The starting design is a 77-residue minibinder with a short pair of strands followed by two helices. It lies across a sheet and neighboring loops of its target, a bacterial phenylacetic acid degradation protein.

Target sequence: MGTFKTVEEAAAFFKNDRFATENGVELVELDDEHALTRLVIEPRHRNAIGAVMGGAIFTLADLAISAHGTQLYKPVIGMDNNIHYLSGAKGDVLYAKSRCLKNGRTTIILEAEVTDDTGRLLAVMTGTAFKLKPAD

Starting binder sequence: GRPRLVRYPDGSWRPLMSREEWERIIDRNARALRERYGLSPEEVREFREDMRESYEDLERAYENELYRQRLLARYDR

The predicted pose of the binder on its target:
Amino acid sequence: MGTFKTVEEAAAFFKNDRFATENGVELVELDDEHALTRLVIEPRHRNAIGAVMGGAIFTLADLAISAHGTQLYKPVIGMDNNIHYLSGAKGDVLYAKSRCLKNGRTTIILEAEVTDDTGRLLAVMTGTAFKLKPAD
Amino acid sequence: GRPRLVRYPDGSWRPLMSREEWERIIDRNARALRERYGLSPEEVREFREDMRESYEDLERAYENELYRQRLLARYDR
């Protein structure tokens, strides 16, 4: 049984990730098999040459990985994220969809794929979450 | 070491982190776990073993998928 019973419960928990949520990143799906985050692109997400900032893409993917890791085990901390930027966005809405590559004894290895609303693959992130002991 | 490729939904292959890169991540994370989070030597050893097992599983999954793709290409010629 995962940490959250509904995506609404999870979104309320992750509302405190204000860097992400105040910049428009939303958690829209969550279960034990995936998380999905969404970002509607606005001018503030573009860099000086008009391309979607890598940091916005990173933040979108990181929330998906963090939510999925927390769904599988609470509490976790993110130890590292590695992202590859593959293409620029053509569409106006971005999505990051996670999957668990390995739920180990002490860590969870996760991946998130970032696409736009035309289906174009923009980036792939791999992250390591470490399983902390529950608080006493 | 040489990166291994990972299959993505668009059908393309992309690099998987090399064993050497993975070991550097393990060492950096192990240091942080001991120094910042106070894990015992035994807990850090378990972390290292788990991370190495995870890499081997990912590497095996990649190799299996690469083999499957080669079979499909031969069958479809």

All structures and binding outcomes here are predictions from modeled complexes, not measurements.

The binder's first helix rests on target I77, M79, D80 and I109, with binder L33 and the loop residue L39 against target F130. The second helix sets F47 and M51 against target T107 and directs acidic side chains toward target K102, R105 and K133. Substitutions always refer to the binder, and each round is compared with the baseline, the best design so far.

For the Y8R+D76E variant, predicted affinity stays level with the baseline, and neither substitution is kept. Arginine gives up the tyrosine's packing on target L121 and V124, while position 76 stays off the interface. Binder R14 picks up target V124 and a salt bridge to target E111, which may compensate.

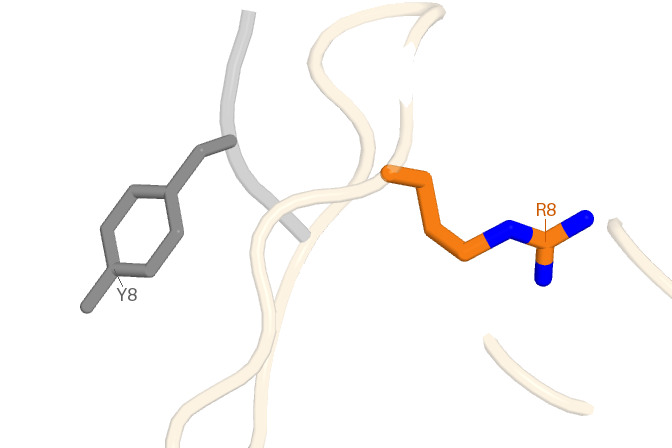
Y8R with the old binder laid onto the new pose, the old side chain gray and the new orange; target residues, blue in these close-ups, are too distant to be drawn. In every panel, a dashed line is a polar contact in that particular model; the description keeps to bonds found in a majority of the models.

Next is L58I, predicted to be a tighter binder, and it becomes the baseline. Leucine touches only target L101, whereas isoleucine also reaches target K102 and I109, and binder D57 now packs on that lysine. Branching closer to the backbone seems to suit this largely nonpolar patch.

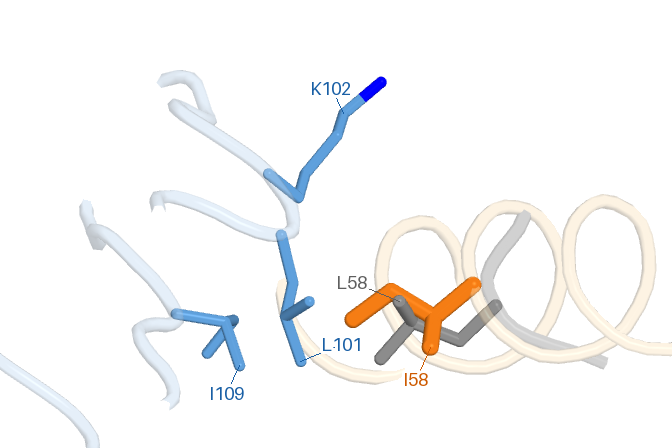
L58I beside target L101, K102 and I109.

With M17L, the binder is predicted to hold the target about as tightly, so the baseline stands. Leucine keeps the methionine's contact with target N82 and adds target T126. An extra contact need not bring a detectable benefit.

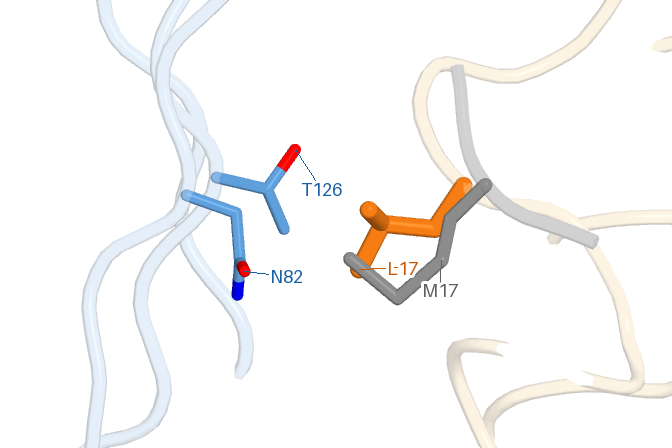
M17L beside target N82 and T126.

The P9L variant's computed binding is on par with the baseline, and it is set aside. Proline only grazes target L86, while leucine lies against target E113. A nonpolar side chain probably gains little from an acidic neighbor.

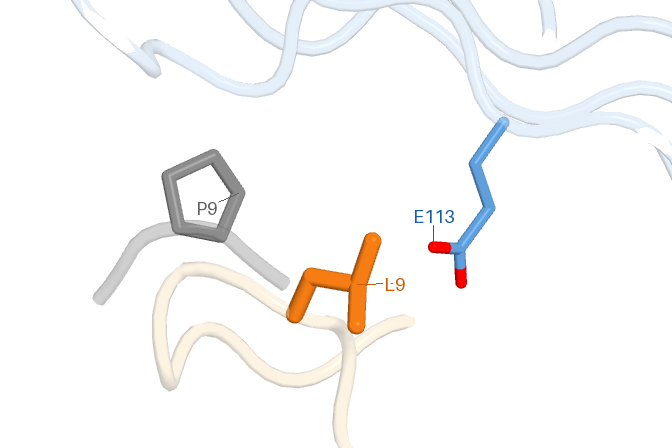
P9L near target E113, with the old binder laid onto the new pose.

Bearing P9R+I58L, the binder is expected to bind less strongly, and the pair is dropped. Arginine finds no lasting partner, and leucine retreats to target L101 alone. This undoes the earlier gain at position 58, a likely cause, though the arginine may contribute.

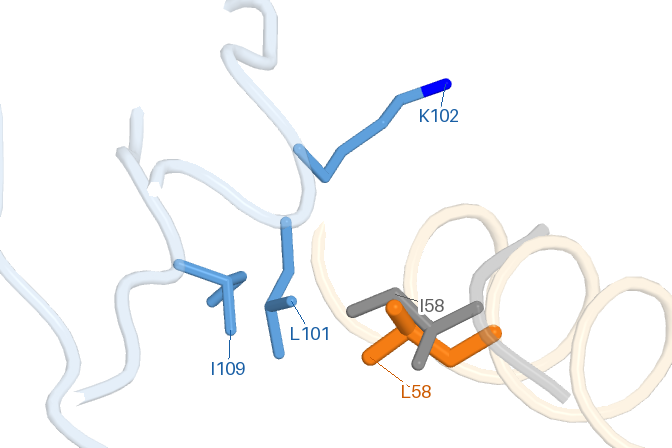
I58L beside target L101, K102 and I109.

For P15L+M17L+N29S, predicted affinity rises, and all three enter the baseline. Proline 15 had no steady contact, but leucine packs on target H84 and V124 and makes a backbone hydrogen bond to target E111. Unlike proline, it has a backbone NH available for strand pairing. L17 again adds target T126, while S29 keeps target M79 but loses the hydrogen bond to target D80. The pose shifts, bringing binder P3 and L5 onto the target. P15L is a plausible driver, but it is not tested alone.

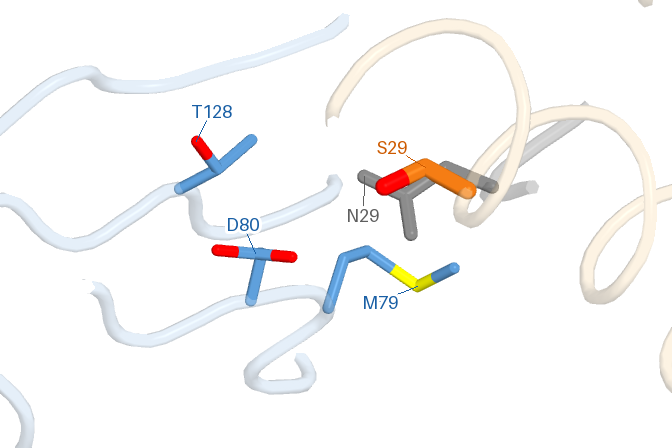
N29S near target M79, D80 and T128.

I58M is predicted to bind more loosely and is not kept. Methionine touches the same target residues, L101, K102 and I109, so the local contacts do not explain the decline. Its flexibility may be a cost, and distant contacts also lapse, including binder L15 on target V124.

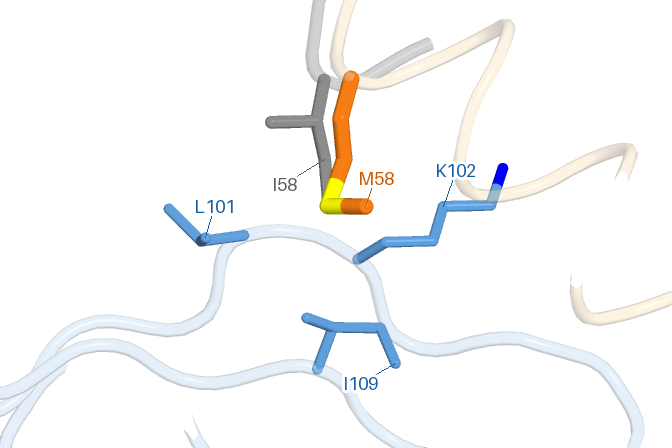
I58M beside target L101, K102 and I109.

With I58L+D76R, the modeled binder appears to bind less tightly, leaving the baseline unchanged. Leucine keeps target L101 and I109 but loses K102, and binder M51 slips off target I109. Position 76 still has no steady partner, so suspicion falls mainly on the leucine.

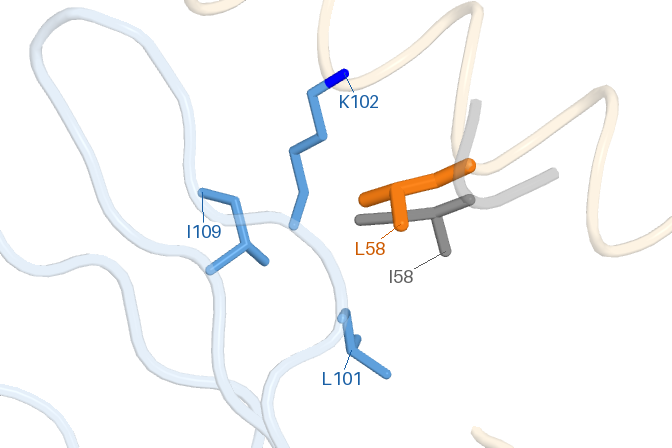
I58L beside target L101, K102 and I109.

For L33A, computed binding is on par with the baseline, which stays. Alanine leaves target F130 and only brushes target M79. Binder Y37 and F47, respectively, pick up those partners, suggesting that neighbors can cover for a small side chain here.

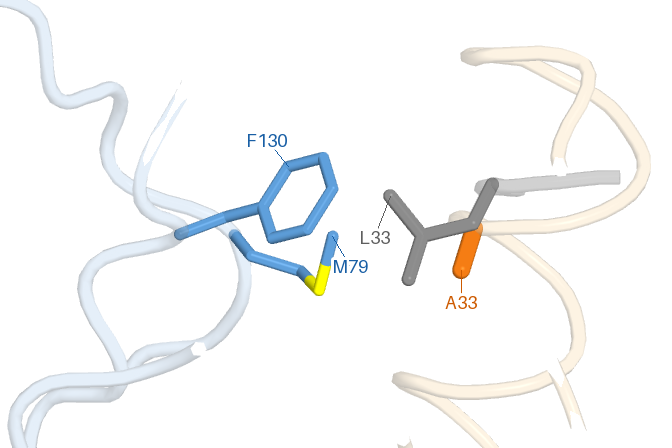
L33A near target M79 and F130.

Bearing L33F+E49W+M51R, the binder is predicted to bind far less strongly, and the set is discarded. No reliable pose emerges, so the new contacts cannot be read. Previously, L33 lay on target M79 and F130, E49 grazed target R105, and M51 rested on target T107, I109 and T128. Burying arginine there could be costly, but the added aromatic bulk may also matter.

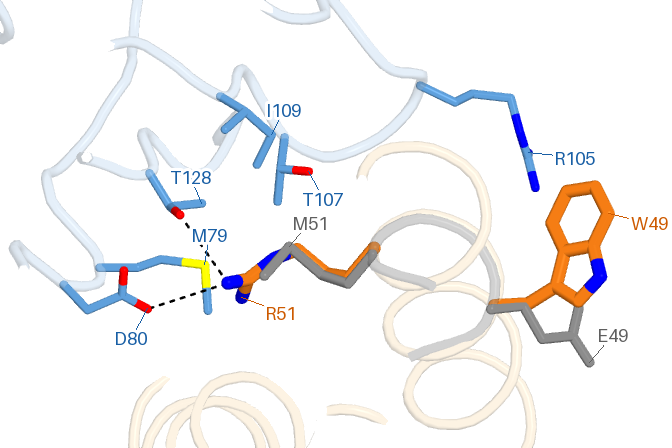
M51R and E49W with target M79, D80, R105, T107, I109 and T128.

For L17A+L33Y, predicted affinity falls, and neither is retained. Alanine loses the packing on target N82 and T126, while tyrosine preserves that on target M79 and F130. The shortened side chain is the more visible loss, although a bulkier residue at 33 could fit less comfortably.

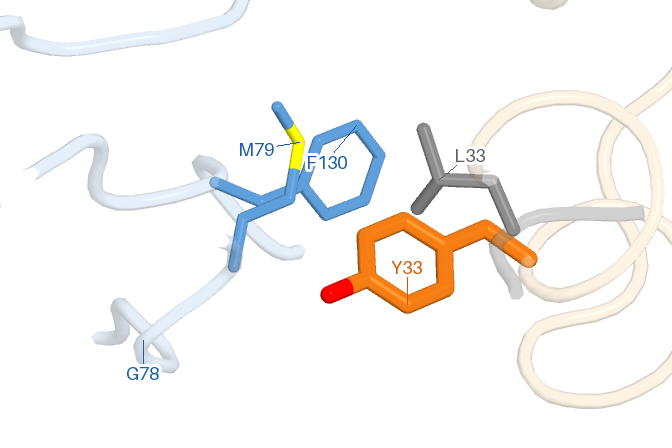
L33Y near target G78, M79 and F130.

L17S+F47M+S54D is expected to be a much looser binder, so the baseline holds. Serine 17 only skims target T126, methionine keeps target F130 but loses T107, and aspartate touches target K102 as serine did, without a salt bridge. Binder D50 also loses hydrogen bonds to the backbone of target R105 and T106. The blame cannot be divided among the three.

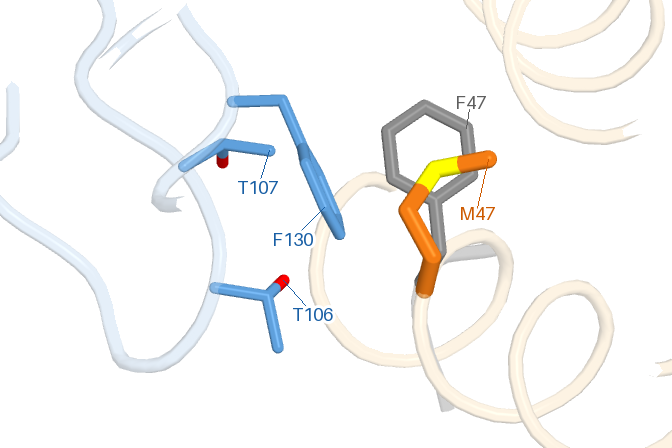
F47M near target T106, T107 and F130.

With M51H, the binder appears in the model to bind far less tightly, and methionine stays. Histidine still touches target T107, I109 and T128 and even adds a hydrogen bond to T107. A rigid, polar ring probably suits this space poorly compared with a pliable, nonpolar chain, and the new bond may not repay the cost of burying it.

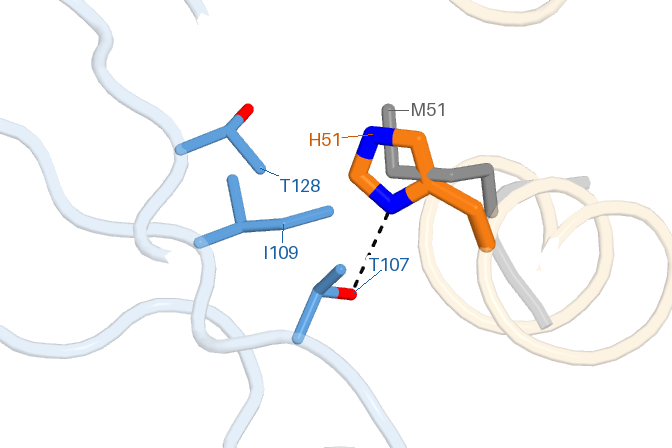
M51H beside target T107, I109 and T128.

The R14A+L17M+E21L variant has weaker predicted binding and is dropped. Alanine removes a positive charge near target R99, but also most of the packing against it. Methionine retains target N82 and T126, and position 21 merely trades a glancing contact with target H84 for one with N82. Since methionine and leucine performed alike at 17 earlier, the other substitutions are likelier causes.

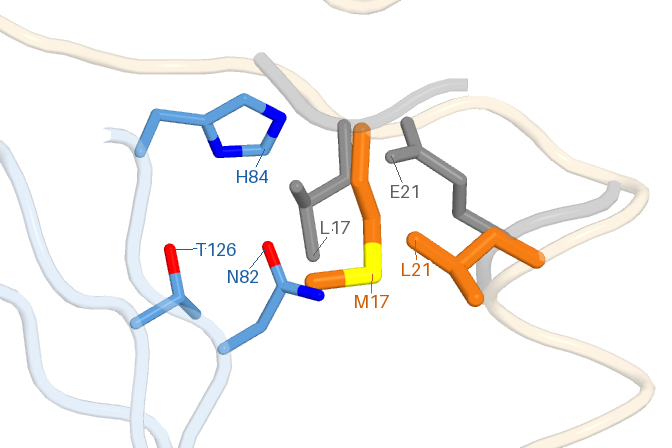
L17M and E21L near target N82, H84 and T126.

Bearing R28S+E53L, the binder has essentially unchanged predicted strength, and the baseline remains. The salt bridges from R28 to target D80 and from E53 to target R105 both vanish, as does the one from binder D50 to R105. Such pairs may be worth little when water competes for the charges.

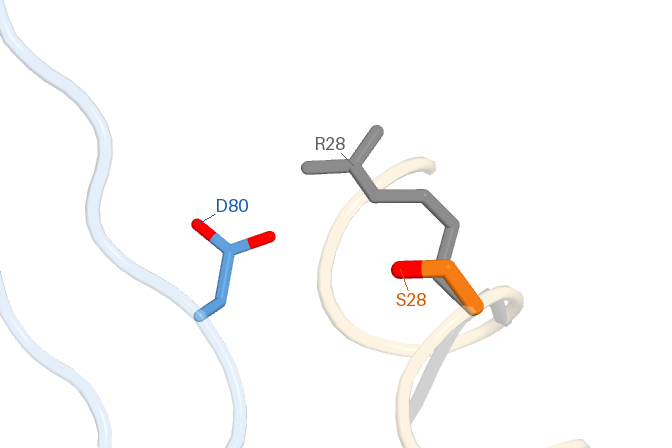
R28S near target D80.

For E46Q+F47L, predicted affinity falls sharply, and both are rejected. Glutamine touches target R105 but cannot form the salt bridge. Leucine, like methionine before it, keeps target F130 and loses T107, and binder D50 again loses its bond to the backbone of target R105. The phenylalanine ring may brace this region, though it is never changed alone.

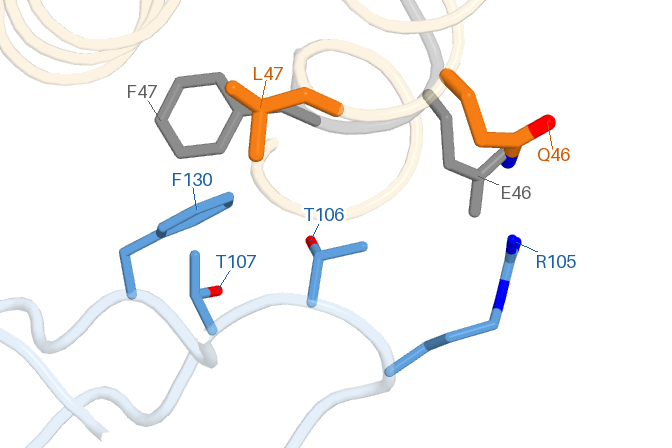
F47L and E46Q near target R105, T106, T107 and F130.

L39N+I58L is predicted to bind far more loosely and is not carried forward. Polar asparagine scarcely reaches target F130, where leucine packed, and position 58 shrinks back to contacting target L101. The drop exceeds those of the other I58L variants, suggesting that nonpolar cover at 39 matters too.

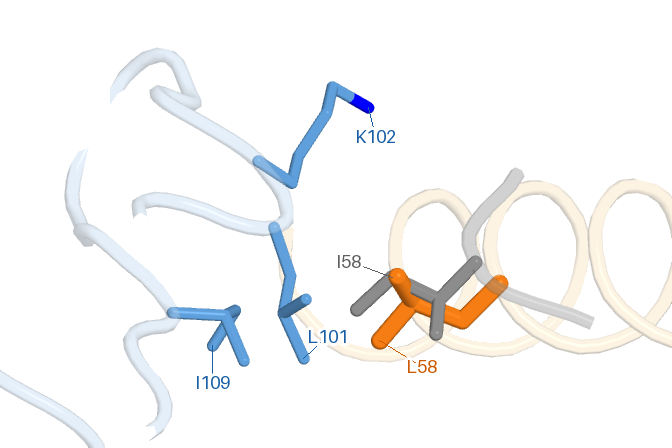
I58L beside target L101, K102 and I109.

With V6L+D57E, the binder is predicted to bind more tightly, and this becomes the baseline. Position 6 has no steady target contact before or after, and glutamate keeps the aspartate's packing and salt bridge with target K102. The contacts therefore do not explain the gain. Glutamate's longer reach or greater preference for helices could help, as could an effect of leucine within the binder.

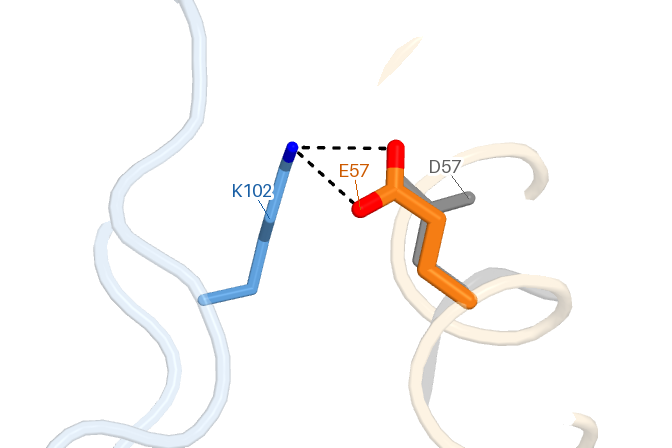
D57E beside target K102.

The L33D variant's computed binding is weaker than the baseline's, so leucine stays. Aspartate keeps target M79 but loses F130. Alanine lost that contact without penalty, so the likelier problem is a charge placed against a nonpolar surface.

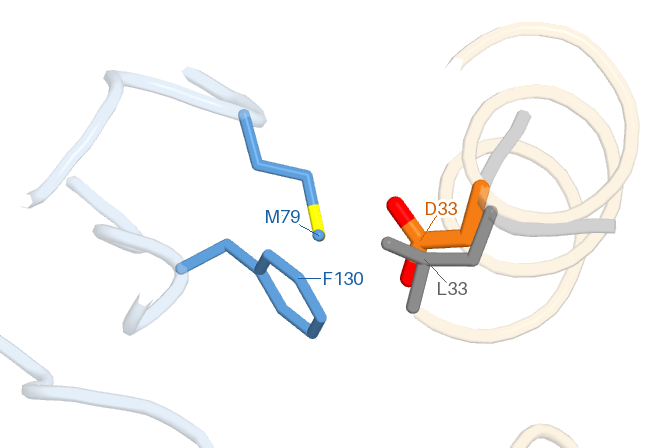
L33D near target M79 and F130.

The best design carries V6L+P15L+M17L+N29S+D57E+L58I. It has a confidently modeled interface and is predicted to bind far better than the start.

Final binder sequence: GRPRLLRYPDGSWRLLLSREEWERIIDRSARALRERYGLSPEEVREFREDMRESYEEIERAYENELYRQRLLARYDR

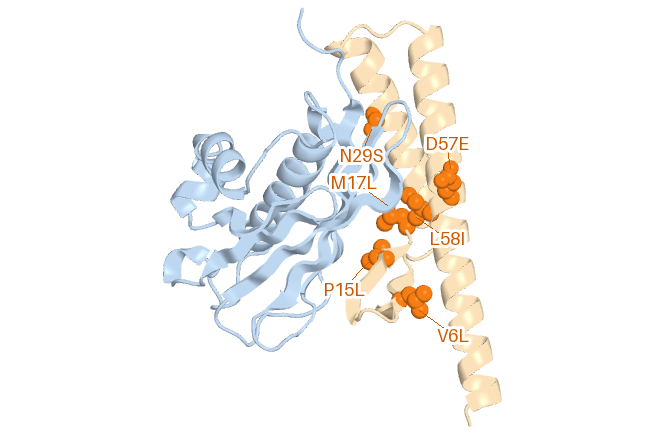
The final complex, with the target pale blue, the binder pale orange and side chains that differ from the start shown as orange spheres.

The predictions favor a binder that covers this target's sheet with well-fitted nonpolar side chains. The clearest preferences are methionine over histidine at binder position 51, against target T107, I109 and T128, and isoleucine over leucine or methionine at 58, against target L101 and I109. Combined substitutions also support F47 and L39 on target F130, and leucine at 15, whose backbone bonds to target E111. Position 17 accepts leucine or methionine, and 33 accepts leucine or alanine.

Among polar contacts, the favored design keeps binder D50 hydrogen-bonded to target R105, T106 and T107, and E57 paired with target K102. The salt bridges from binder 28 and 53 look dispensable. The predictions argue against charge at 33 and a polar ring at 51 and, less directly, against a polar residue at 39 or smaller side chains at 17 and 47.